Designing a nanobody against adenosylmethionine decarboxylase

A binder at this site had to cover an exposed nonpolar patch, where a helix meets a strand, while accommodating the lysines around it. Lysine complicates that task because its hydrocarbon stem can join a nonpolar contact, whereas its charged tip needs water or a polar partner. The target was adenosylmethionine decarboxylase from Bacteria candidate phyla, and the binder was a nanobody. All structures and binding changes here came from a model's predictions for each variant, and none was measured.

Target sequence: MNKSKKPFTGLHVLGEITTDEVEKLKSLNQTKKYIRNVIKKYNLHELGSFYYKFLEGGGFTGLVSLVESHISIHTWPELGYLTLDVYLCNYSKNNSSATKKIFGEIAMFFKPMKIIKRAIKR

Starting nanobody sequence: QVQLQESGGGLVQPGGSLRLSCAASGSISDLSLVGWYRQAPGKQREPVAISFDIPITMYAEPVKGRFTISRDNAQNKVYLQMNSLKPEDTAVYYCWLQRSGGDPESWGQGTQVTVSS

Modelled complex:
Amino acid sequence: MNKSKKPFTGLHVLGEITTDEVEKLKSLNQTKKYIRNVIKKYNLHELGSFYYKFLEGGGFTGLVSLVESHISIHTWPELGYLTLDVYLCNYSKNNSSATKKIFGEIAMFFKPMKIIKRAIKR
Amino acid sequence: QVQLQESGGGLVQPGGSLRLSCAASGSISDLSLVGWYRQAPGKQREPVAISFDIPITMYAEPVKGRFTISRDNAQNKVYLQMNSLKPEDTAVYYCWLQRSGGDPESWGQGTQVTVSS
């Protein structure tokens, strides 16, 4: 087994999303439920998560710890804007396709009007 | 600055099919996001289908299994195959292109799709 040849590369998909879905940008619980369903759909294991809702009318922050991986989201309802990060490590299997699909599903949930997306191997 | 021109809209009976086409005046790359949006009367414009990467495509829930987005980057064209059409699919359909980086997104002028008995 040659596990040191490419020891800890993964795919990190980063996004800035503009949307008219202001109420979704305020809805921590709806987003949390959706992300958990996506995690289950792709057979990933959530180790833990932390979500924090800012003052009423404000957005929220979500950080989801996965096995050697993570998802993060930060919303600004007042700007119609959110940031989304999806990182899956390729340690035990190639997760690059799943990373892109998870990003796409979460982005689509917000009915994006503009998307700035980057994908970085790390 | 990329100009987008839709075609293929029209009047169709429930259960029918239409194929929308979008011609882009500039090149489409694998890094570009392309999609179809729609705006029904009295509603906000919403995404219907987005091609994030080939073959990564995402669909709005109401159209899953009925609509298929495709693109031909070599010919600068984007398509939407619409099957099993329903009255609630009645809307103006817009082609959308988001080039890489911070480039402005581009929109077509729209093509009307009307599903009525």
């Amino acid at each position: 087994m040659n596990k040191s040849k490419k020891p800890f590369t993964g795919l990190h998909v980063l996004g800035e999303i503009t949307t008219d879905e202001v109420e979704k940008l305020k809805s921590l619980n709806q987003t949390k439920k959706y992300i958990r369903n996506v995690i289950k759909k792709y057979n990933l294991h959530e180790l833990g998560s932390f979500y924090y809702k800012f003052l009423e009318g404000g957005g929220f922050t979500g950080l989801v710890s996965l096995v050697e991986s993570h998802i993060s989201i930060h919303t600004w309802p007042e700007l119609g804007y959110l940031t989304l990060d999806v990182y899956l490590c390729n340690y035990s299997k190639n997760n690059s396709s799943a990373t892109k699909k998870i990003f796409g599903e979460i982005a689509m949930f917000f009915k994006p009007m503009k998307i700035i997306k980057r994908a970085i191997k790390r | 600055q990329v100009q987008l021109q839709e075609s293929g809209g029209g009047l169709v009976q429930p259960g029918g099919s239409l194929r929308l086409s979008c011609a882009a005046s500039g090149s489409i790359s694998d890094l570009s996001l392309v999609g179809w949006y729609r705006q029904a009367p009295g509603k906000q414009r919403e995404p219907v289908a987005i091609s994030f990467d080939i073959p990564i495509t995402m669909y709005a829930e109401p159209v899953k299994g009925r609509f298929t987005i495709s693109r031909d980057n070599a010919q600068n064209k984007v398509y939407l195959q619409m099957n099993s059409l329903k009255p609630e699919d009645t809307a103006v359909y817009y082609c959308w292109l988001q080039r890489s980086g911070g480039d402005p997104e581009s929109w077509g002028q729209g093509t009307q799709v009307t599903v009525s008995s």

Residues are numbered sequentially along each chain, without an antibody numbering scheme. Target residues are labelled as such, and all others belong to the binder. At the outset, CDR2 covered the target helix around Gly104 and Met108, while CDR1, CDR3 and several framework residues met the target strand around Met113 and Ile115. Each trial was built on, and compared with, the template, meaning the best design so far.

Trial 1 combined Phe52Thr, Gly101Arg and Glu105Thr. Phe52, in CDR2, had spanned helix and strand, touching target Phe103, Gly104, Ala107 and Ile115. In CDR3, Gly101 had no steady partner and Glu105 lay against target Lys114. With these substitutions, the binder was predicted to grip far more loosely than the template. The model could not place it reliably. Threonine probably covers much less of the patch than a phenyl ring, but any of the substitutions could have contributed.

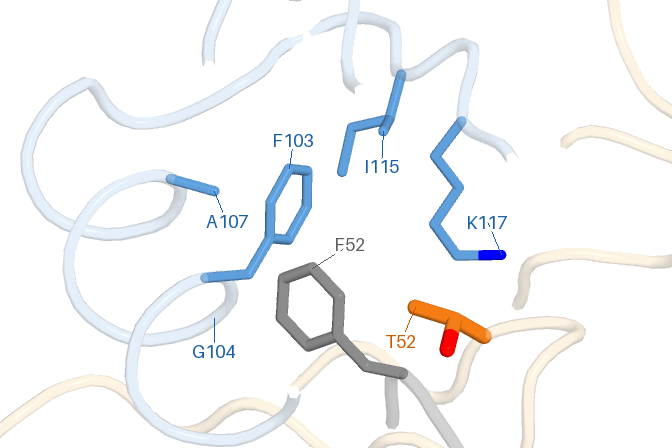
Phe52Thr beside target Phe103, Gly104, Ala107 and Ile115, with the old side chain gray, the new one orange and target residues blue. Throughout, dashed lines are the polar contacts of just the one model drawn; some don't hold up in repeat predictions, and the text doesn't count them.

Trial 2 made Gln98Ile in CDR3, where the glutamine had rested on target Ile115. Predicted affinity was sharply reduced, and no dependable binding geometry emerged. Isoleucine would seem a natural neighbor for another isoleucine, and the contacts did not explain the loss.

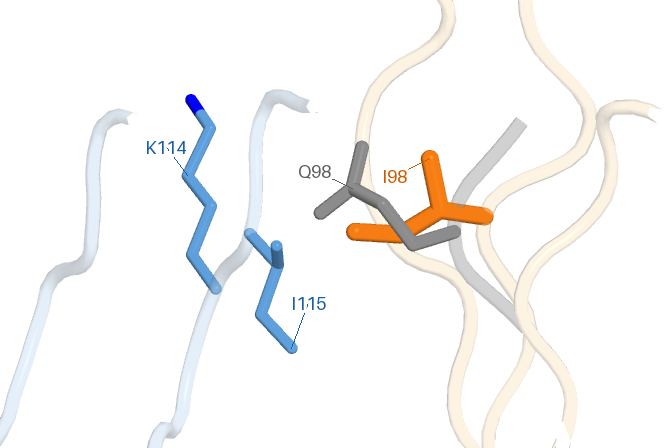
Gln98Ile near target Lys114 and Ile115, overlaid on the template's pose.

Trial 3 brought together Phe52Tyr, Met58Asn and Gln98Leu. Phe52 had covered the nonpolar patch, Gln98 had touched target Ile115, and Met58 in CDR2 had stretched along target Lys101, Gly104, Glu105 and Met108. The combination severely compromised predicted affinity and left the binder's placement uncertain. Adding polar groups at both 52 and 58 may have spoiled the contact with the helix, although neither was tested alone.

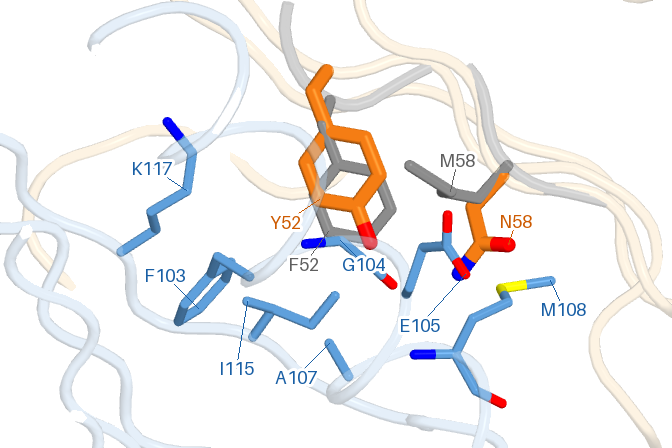
Phe52Tyr and Met58Asn near target Phe103, Gly104, Met108 and Ile115, overlaid on the template's pose.

Trial 4 tested Phe52Leu, Trp96Leu and Glu105Phe. Alongside Phe52 on the patch and Glu105 at target Lys114, Trp96 in CDR3 had touched target Ile115 and hydrogen-bonded to the backbone of target Met113. The modelled grip became much looser. Leu52 touched only target Lys117, Leu96 had no lasting contact, and framework Tyr37 stopped packing against target Pro112 and Met113. Phe105 did reach target Met113 and Lys114, but that apparently could not make up for shrinking two aromatic side chains.

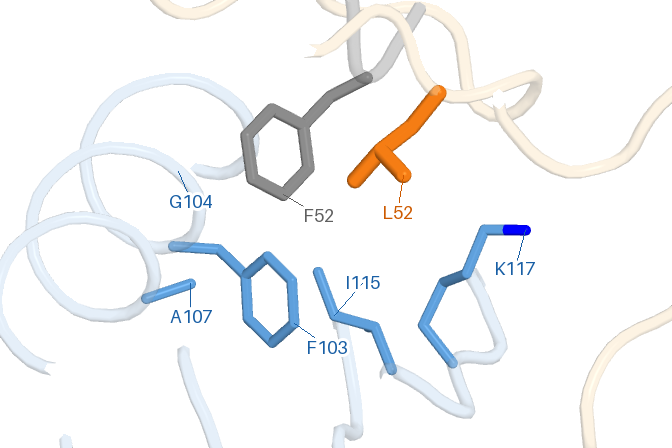
Phe52Leu with target Phe103, Gly104, Ala107, Ile115 and Lys117.

Trial 5 made Ile50Gln at a CDR2 position that had leaned on target Met108. Computed affinity fell steeply, and the model found no convincing arrangement of the complex. A likely reason is that an amide gives up hydrogen bonds to water when buried, and a methionine side chain offers little in return.

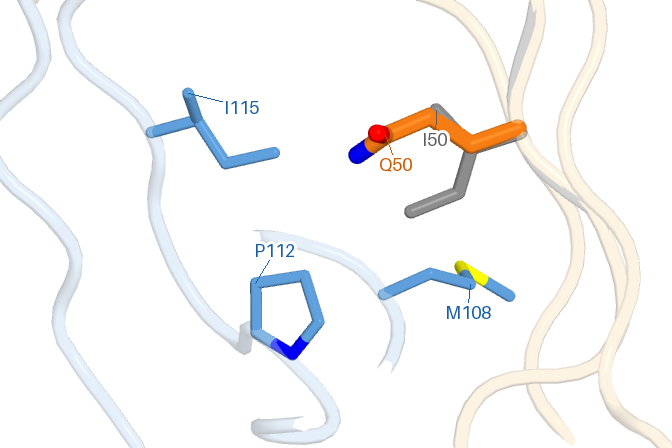
Ile50Gln near target Met108, Pro112 and Ile115, overlaid on the template's pose.

Trial 6 made Pro55Asp in CDR2, where the proline had no steady target contact. The substitution boosted predicted affinity, and this variant became the template. Asp55 only grazed target Lys100, while nearby Asp53, originally paired with target Lys117, now formed a salt bridge with that same Lys100. Extra negative charge beside the lysines may have helped, as may freeing the loop from proline's rigid ring.

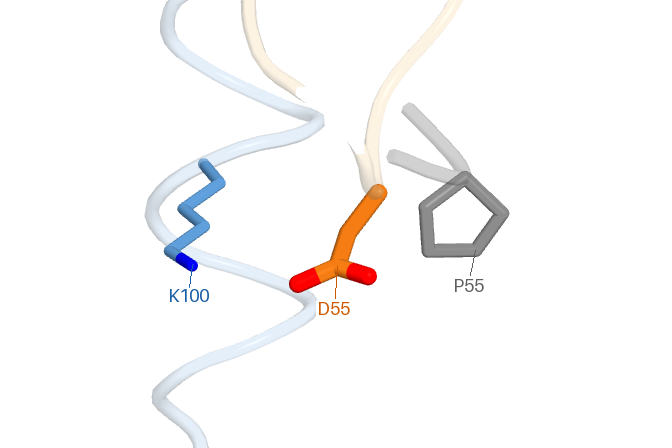
Pro55Asp beside target Lys100.

Trial 7 made Asp53Arg, replacing the partner in that salt bridge to target Lys100. The binder was then expected to hold the target far more loosely than the template did, and it could not be positioned with confidence. The reversal removed an acid and introduced a bulky positive group near target Lys100 and Lys117, so repulsion is a plausible cause.

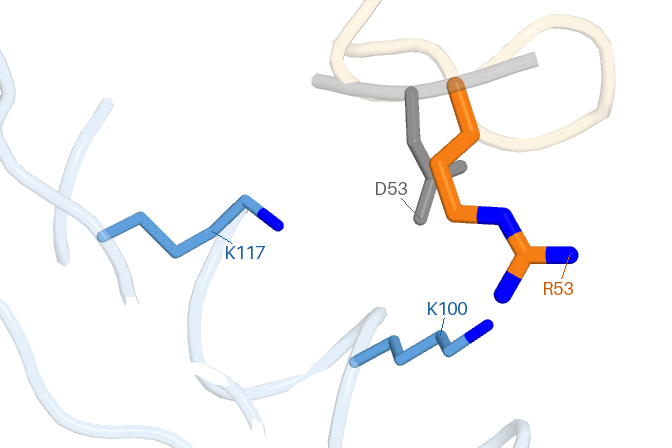
Asp53Arg near target Lys100 and Lys117, overlaid on the template's pose.

Trial 8 combined Met58Leu, Gly101Ser and Gly102Asp. Met58 had lain along the target helix, and both CDR3 glycines had brushed target Ile116. Predicted affinity was reduced. Ser101 touched target Ile116 and hydrogen-bonded to the backbone of target Lys117, and Asp102 formed a salt bridge with target Arg118. However, Leu58 no longer reached target Lys101, Phe52 lost target Phe103, and framework Tyr37 and Arg45 lost target Met113. The new polar contacts at the edge seem to have been worth less than the packing surrendered.

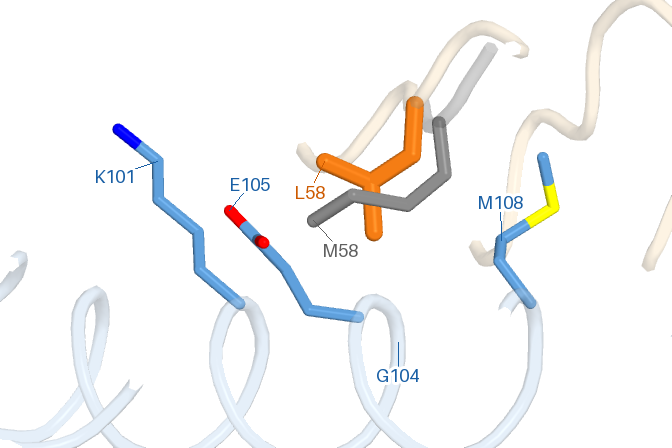
Met58Leu with target Lys101, Gly104, Glu105 and Met108.

Trial 9 tested Ile50Lys, Met58Asn and Gly102Ala. Ile50 and Met58 had both touched target Met108, with Met58 extending farther along the helix, and Gly102 had skimmed target Ile116. The set badly compromised computed affinity. The binder shifted, with Lys50 and Asn58 hydrogen-bonding to the backbone of target Pro112 and Met108, respectively, and Ala102 finding no steady partner. Tyr37 lost its own hydrogen bond to target Pro112 and, with Arg45, its contact with target Met113. The polar replacements may have satisfied their hydrogen-bonding needs at the expense of the original fit.

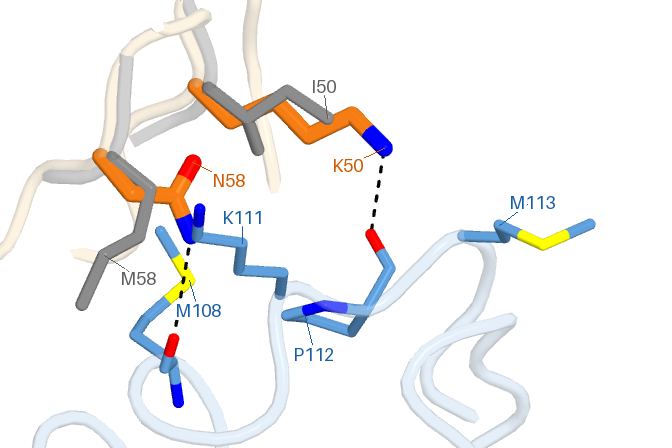
Met58Asn and Ile50Lys near target Met108, Lys111, Pro112 and Met113, with the old binder overlaid on the new pose.

Trial 10 combined Ile56Thr, Gly102Thr and Glu105Gln. Ile56 in CDR2 had rested against target Lys100 and Lys101, Gly102 had brushed target Ile116, and Glu105 had touched target Lys114. The binder was predicted to grip more tightly, and all three substitutions entered the template. Thr56 and Gln105 kept their predecessors' contacts, while Thr102 made no steady contact. Asp53 switched back to target Lys117, Asp55 formed a salt bridge with target Lys100, and the Phe52 backbone hydrogen-bonded to target Lys117. Giving each aspartate its own lysine may explain the gain, but no single substitution can take the credit.

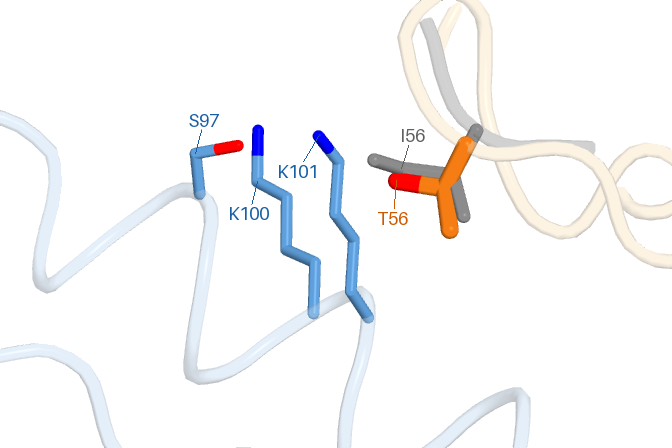
Ile56Thr with target Ser97, Lys100 and Lys101.

Trial 11 made Gln98Ile on this template, where the glutamine only lightly touched target Lys114 and Ile115. Predicted affinity was essentially unchanged, and the glutamine was kept. Ile98 settled against target Ile115 without evident benefit. The same substitution had been very costly in trial 2, so its effect depended on the surrounding design. Perhaps the improved CDR2 contacts made the complex more tolerant.

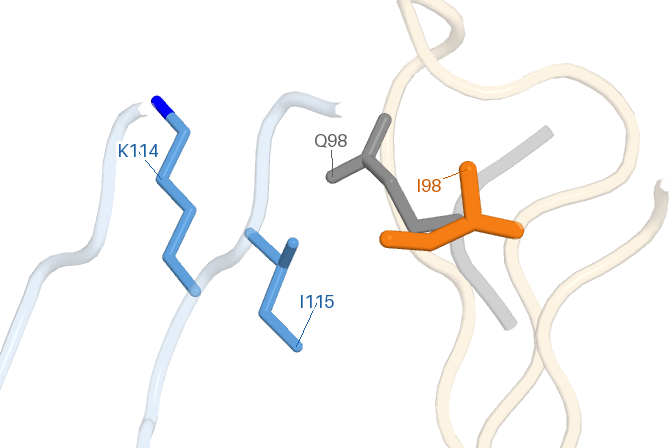
Gln98Ile beside target Lys114 and Ile115.

Trial 12 made Leu33Trp in CDR1, where the leucine had fitted against target Ile115 and Lys117. The substitution greatly compromised modelled affinity, and no trustworthy pose remained. The indole ring was probably too large for a space beside the strand that leucine already filled.

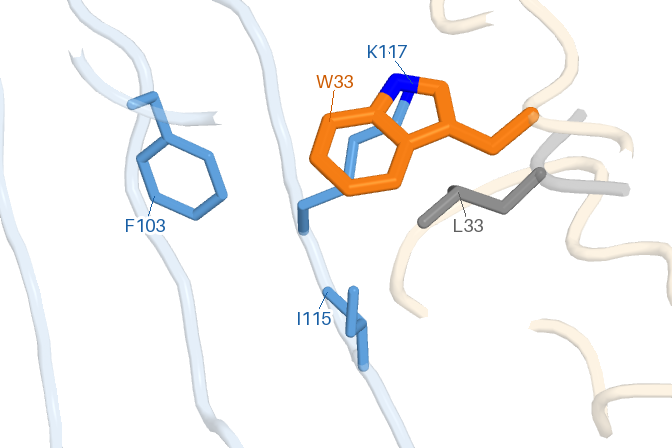
Leu33Trp near target Phe103, Ile115 and Lys117.

Trial 13 made Phe52Leu alone, replacing the ring that touched target Phe103, Gly104, Ala107 and Ile115. The predicted grip was looser than the template's. Leu52 made only glancing contacts, none with target Ala107, and both Leu33 and Asp53 lost their interactions with target Lys117. Nonpolar character was apparently not enough here. Target glycine and alanine leave a shallow surface on the helix that a broad, flat ring probably covers better.

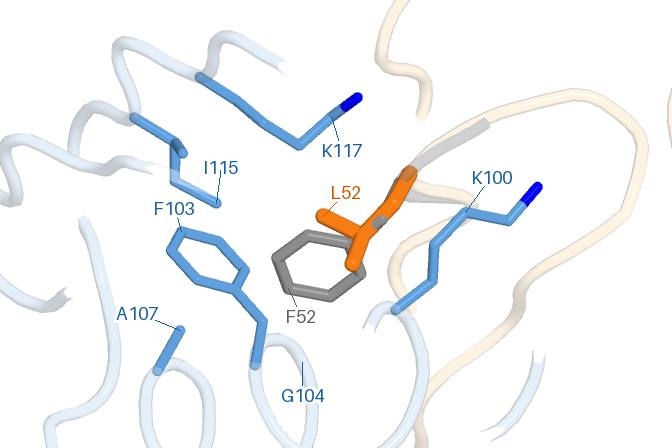
Phe52Leu with target Lys100, Phe103, Gly104, Ala107, Ile115 and Lys117.

Trial 14 made Thr56Glu, where the threonine had lain against target Lys100 and Lys101. Computed affinity was reduced. Glu56 touched both lysines but formed a salt bridge with neither, and Leu33 lost target Lys117, although Asp53 gained a bridge to target Lys100. Since isoleucine and threonine had both served here, the position may suit a compact, branched side chain against the lysine stems better than another acid.

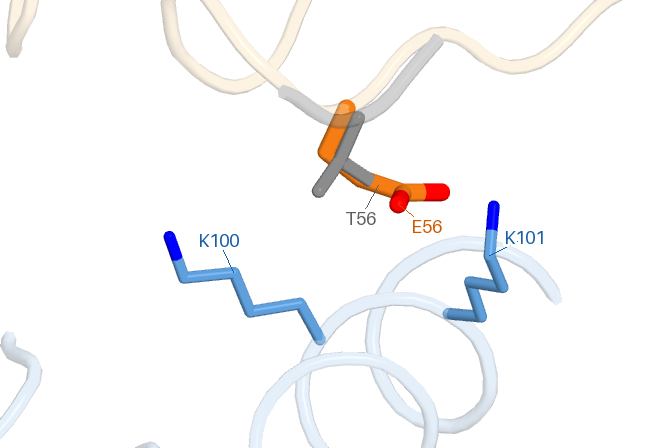
Thr56Glu beside target Lys100 and Lys101.

Trial 15 combined Phe52Tyr, Met58Ile and Trp96Phe. Phe52 had covered the patch, Met58 had followed the helix, and Trp96 had touched target Ile115. Together the substitutions compromised predicted affinity. Tyr52 lost target Ala107, Ile58 fell short of target Lys101, and Phe96 had no consistent contact. The salt bridges from Asp53 to target Lys117 and from Asp55 to target Lys100 also disappeared. Even conservative replacements seemed to disturb the fit, though their separate effects were unresolved.

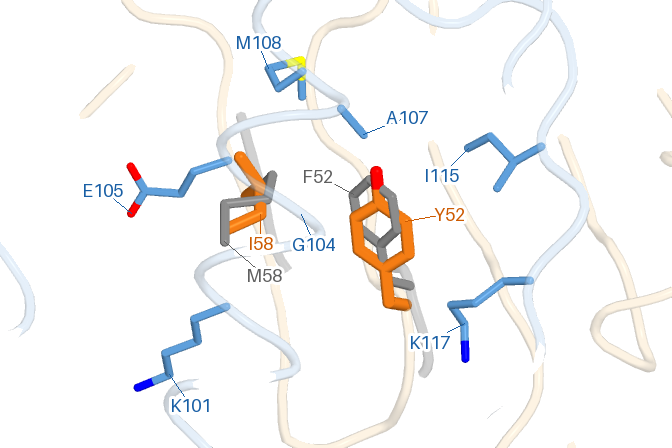
Phe52Tyr and Met58Ile with target Lys101, Gly104, Ala107, Met108 and Ile115.

Trial 16 made Gly101Met, where the glycine had just brushed target Ile116. The binder was expected to grip more loosely than the template. Met101 lay against target Ile116 and Arg118, but target Lys117 lost its contact with Leu33 and its hydrogen bond to the Phe52 backbone. As may have happened in trial 8, added contact at the CDR3 edge seemed to come at a cost elsewhere.

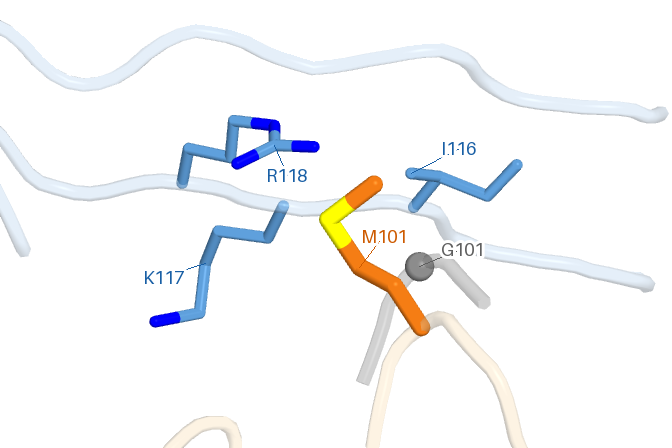
Gly101Met beside target Ile116, Lys117 and Arg118.

The best design was the one from trial 10, carrying Pro55Asp, Ile56Thr, Gly102Thr and Glu105Gln. It was predicted to bind more tightly than the starting nanobody, with a confidently modelled interface.

Final nanobody sequence: QVQLQESGGGLVQPGGSLRLSCAASGSISDLSLVGWYRQAPGKQREPVAISFDIDTTMYAEPVKGRFTISRDNAQNKVYLQMNSLKPEDTAVYYCWLQRSGTDPQSWGQGTQVTVSS

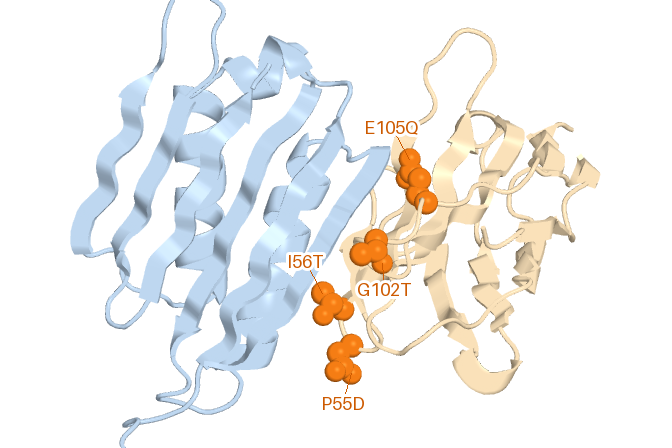
The final complex, with the target pale blue, the binder pale orange and the side chains that differ from the start shown as orange spheres.

For this target, the predictions favored a closely fitted nonpolar center. That meant a phenyl ring at 52 spanning helix and strand, a nonpolar branch at 50 against target Met108, and a moderately sized leucine at 33 beside target Ile115. The long Met58 and large Trp96 also looked worth keeping, although they were only replaced in combinations. Framework Tyr37, Arg45 and Trp107 completed the contact with target Met113.

At the rim, the predictions favored aspartates at 53 and 55 facing target Lys117 and Lys100, with a compact, uncharged residue at 56. Thr102 and Gln105 were compatible with this arrangement, and isoleucine at 98 offered no advantage. The changes to avoid were polar groups in the center, a smaller side chain at 52, extra bulk at 33 or 101, positive charge at 53 and glutamate at 56.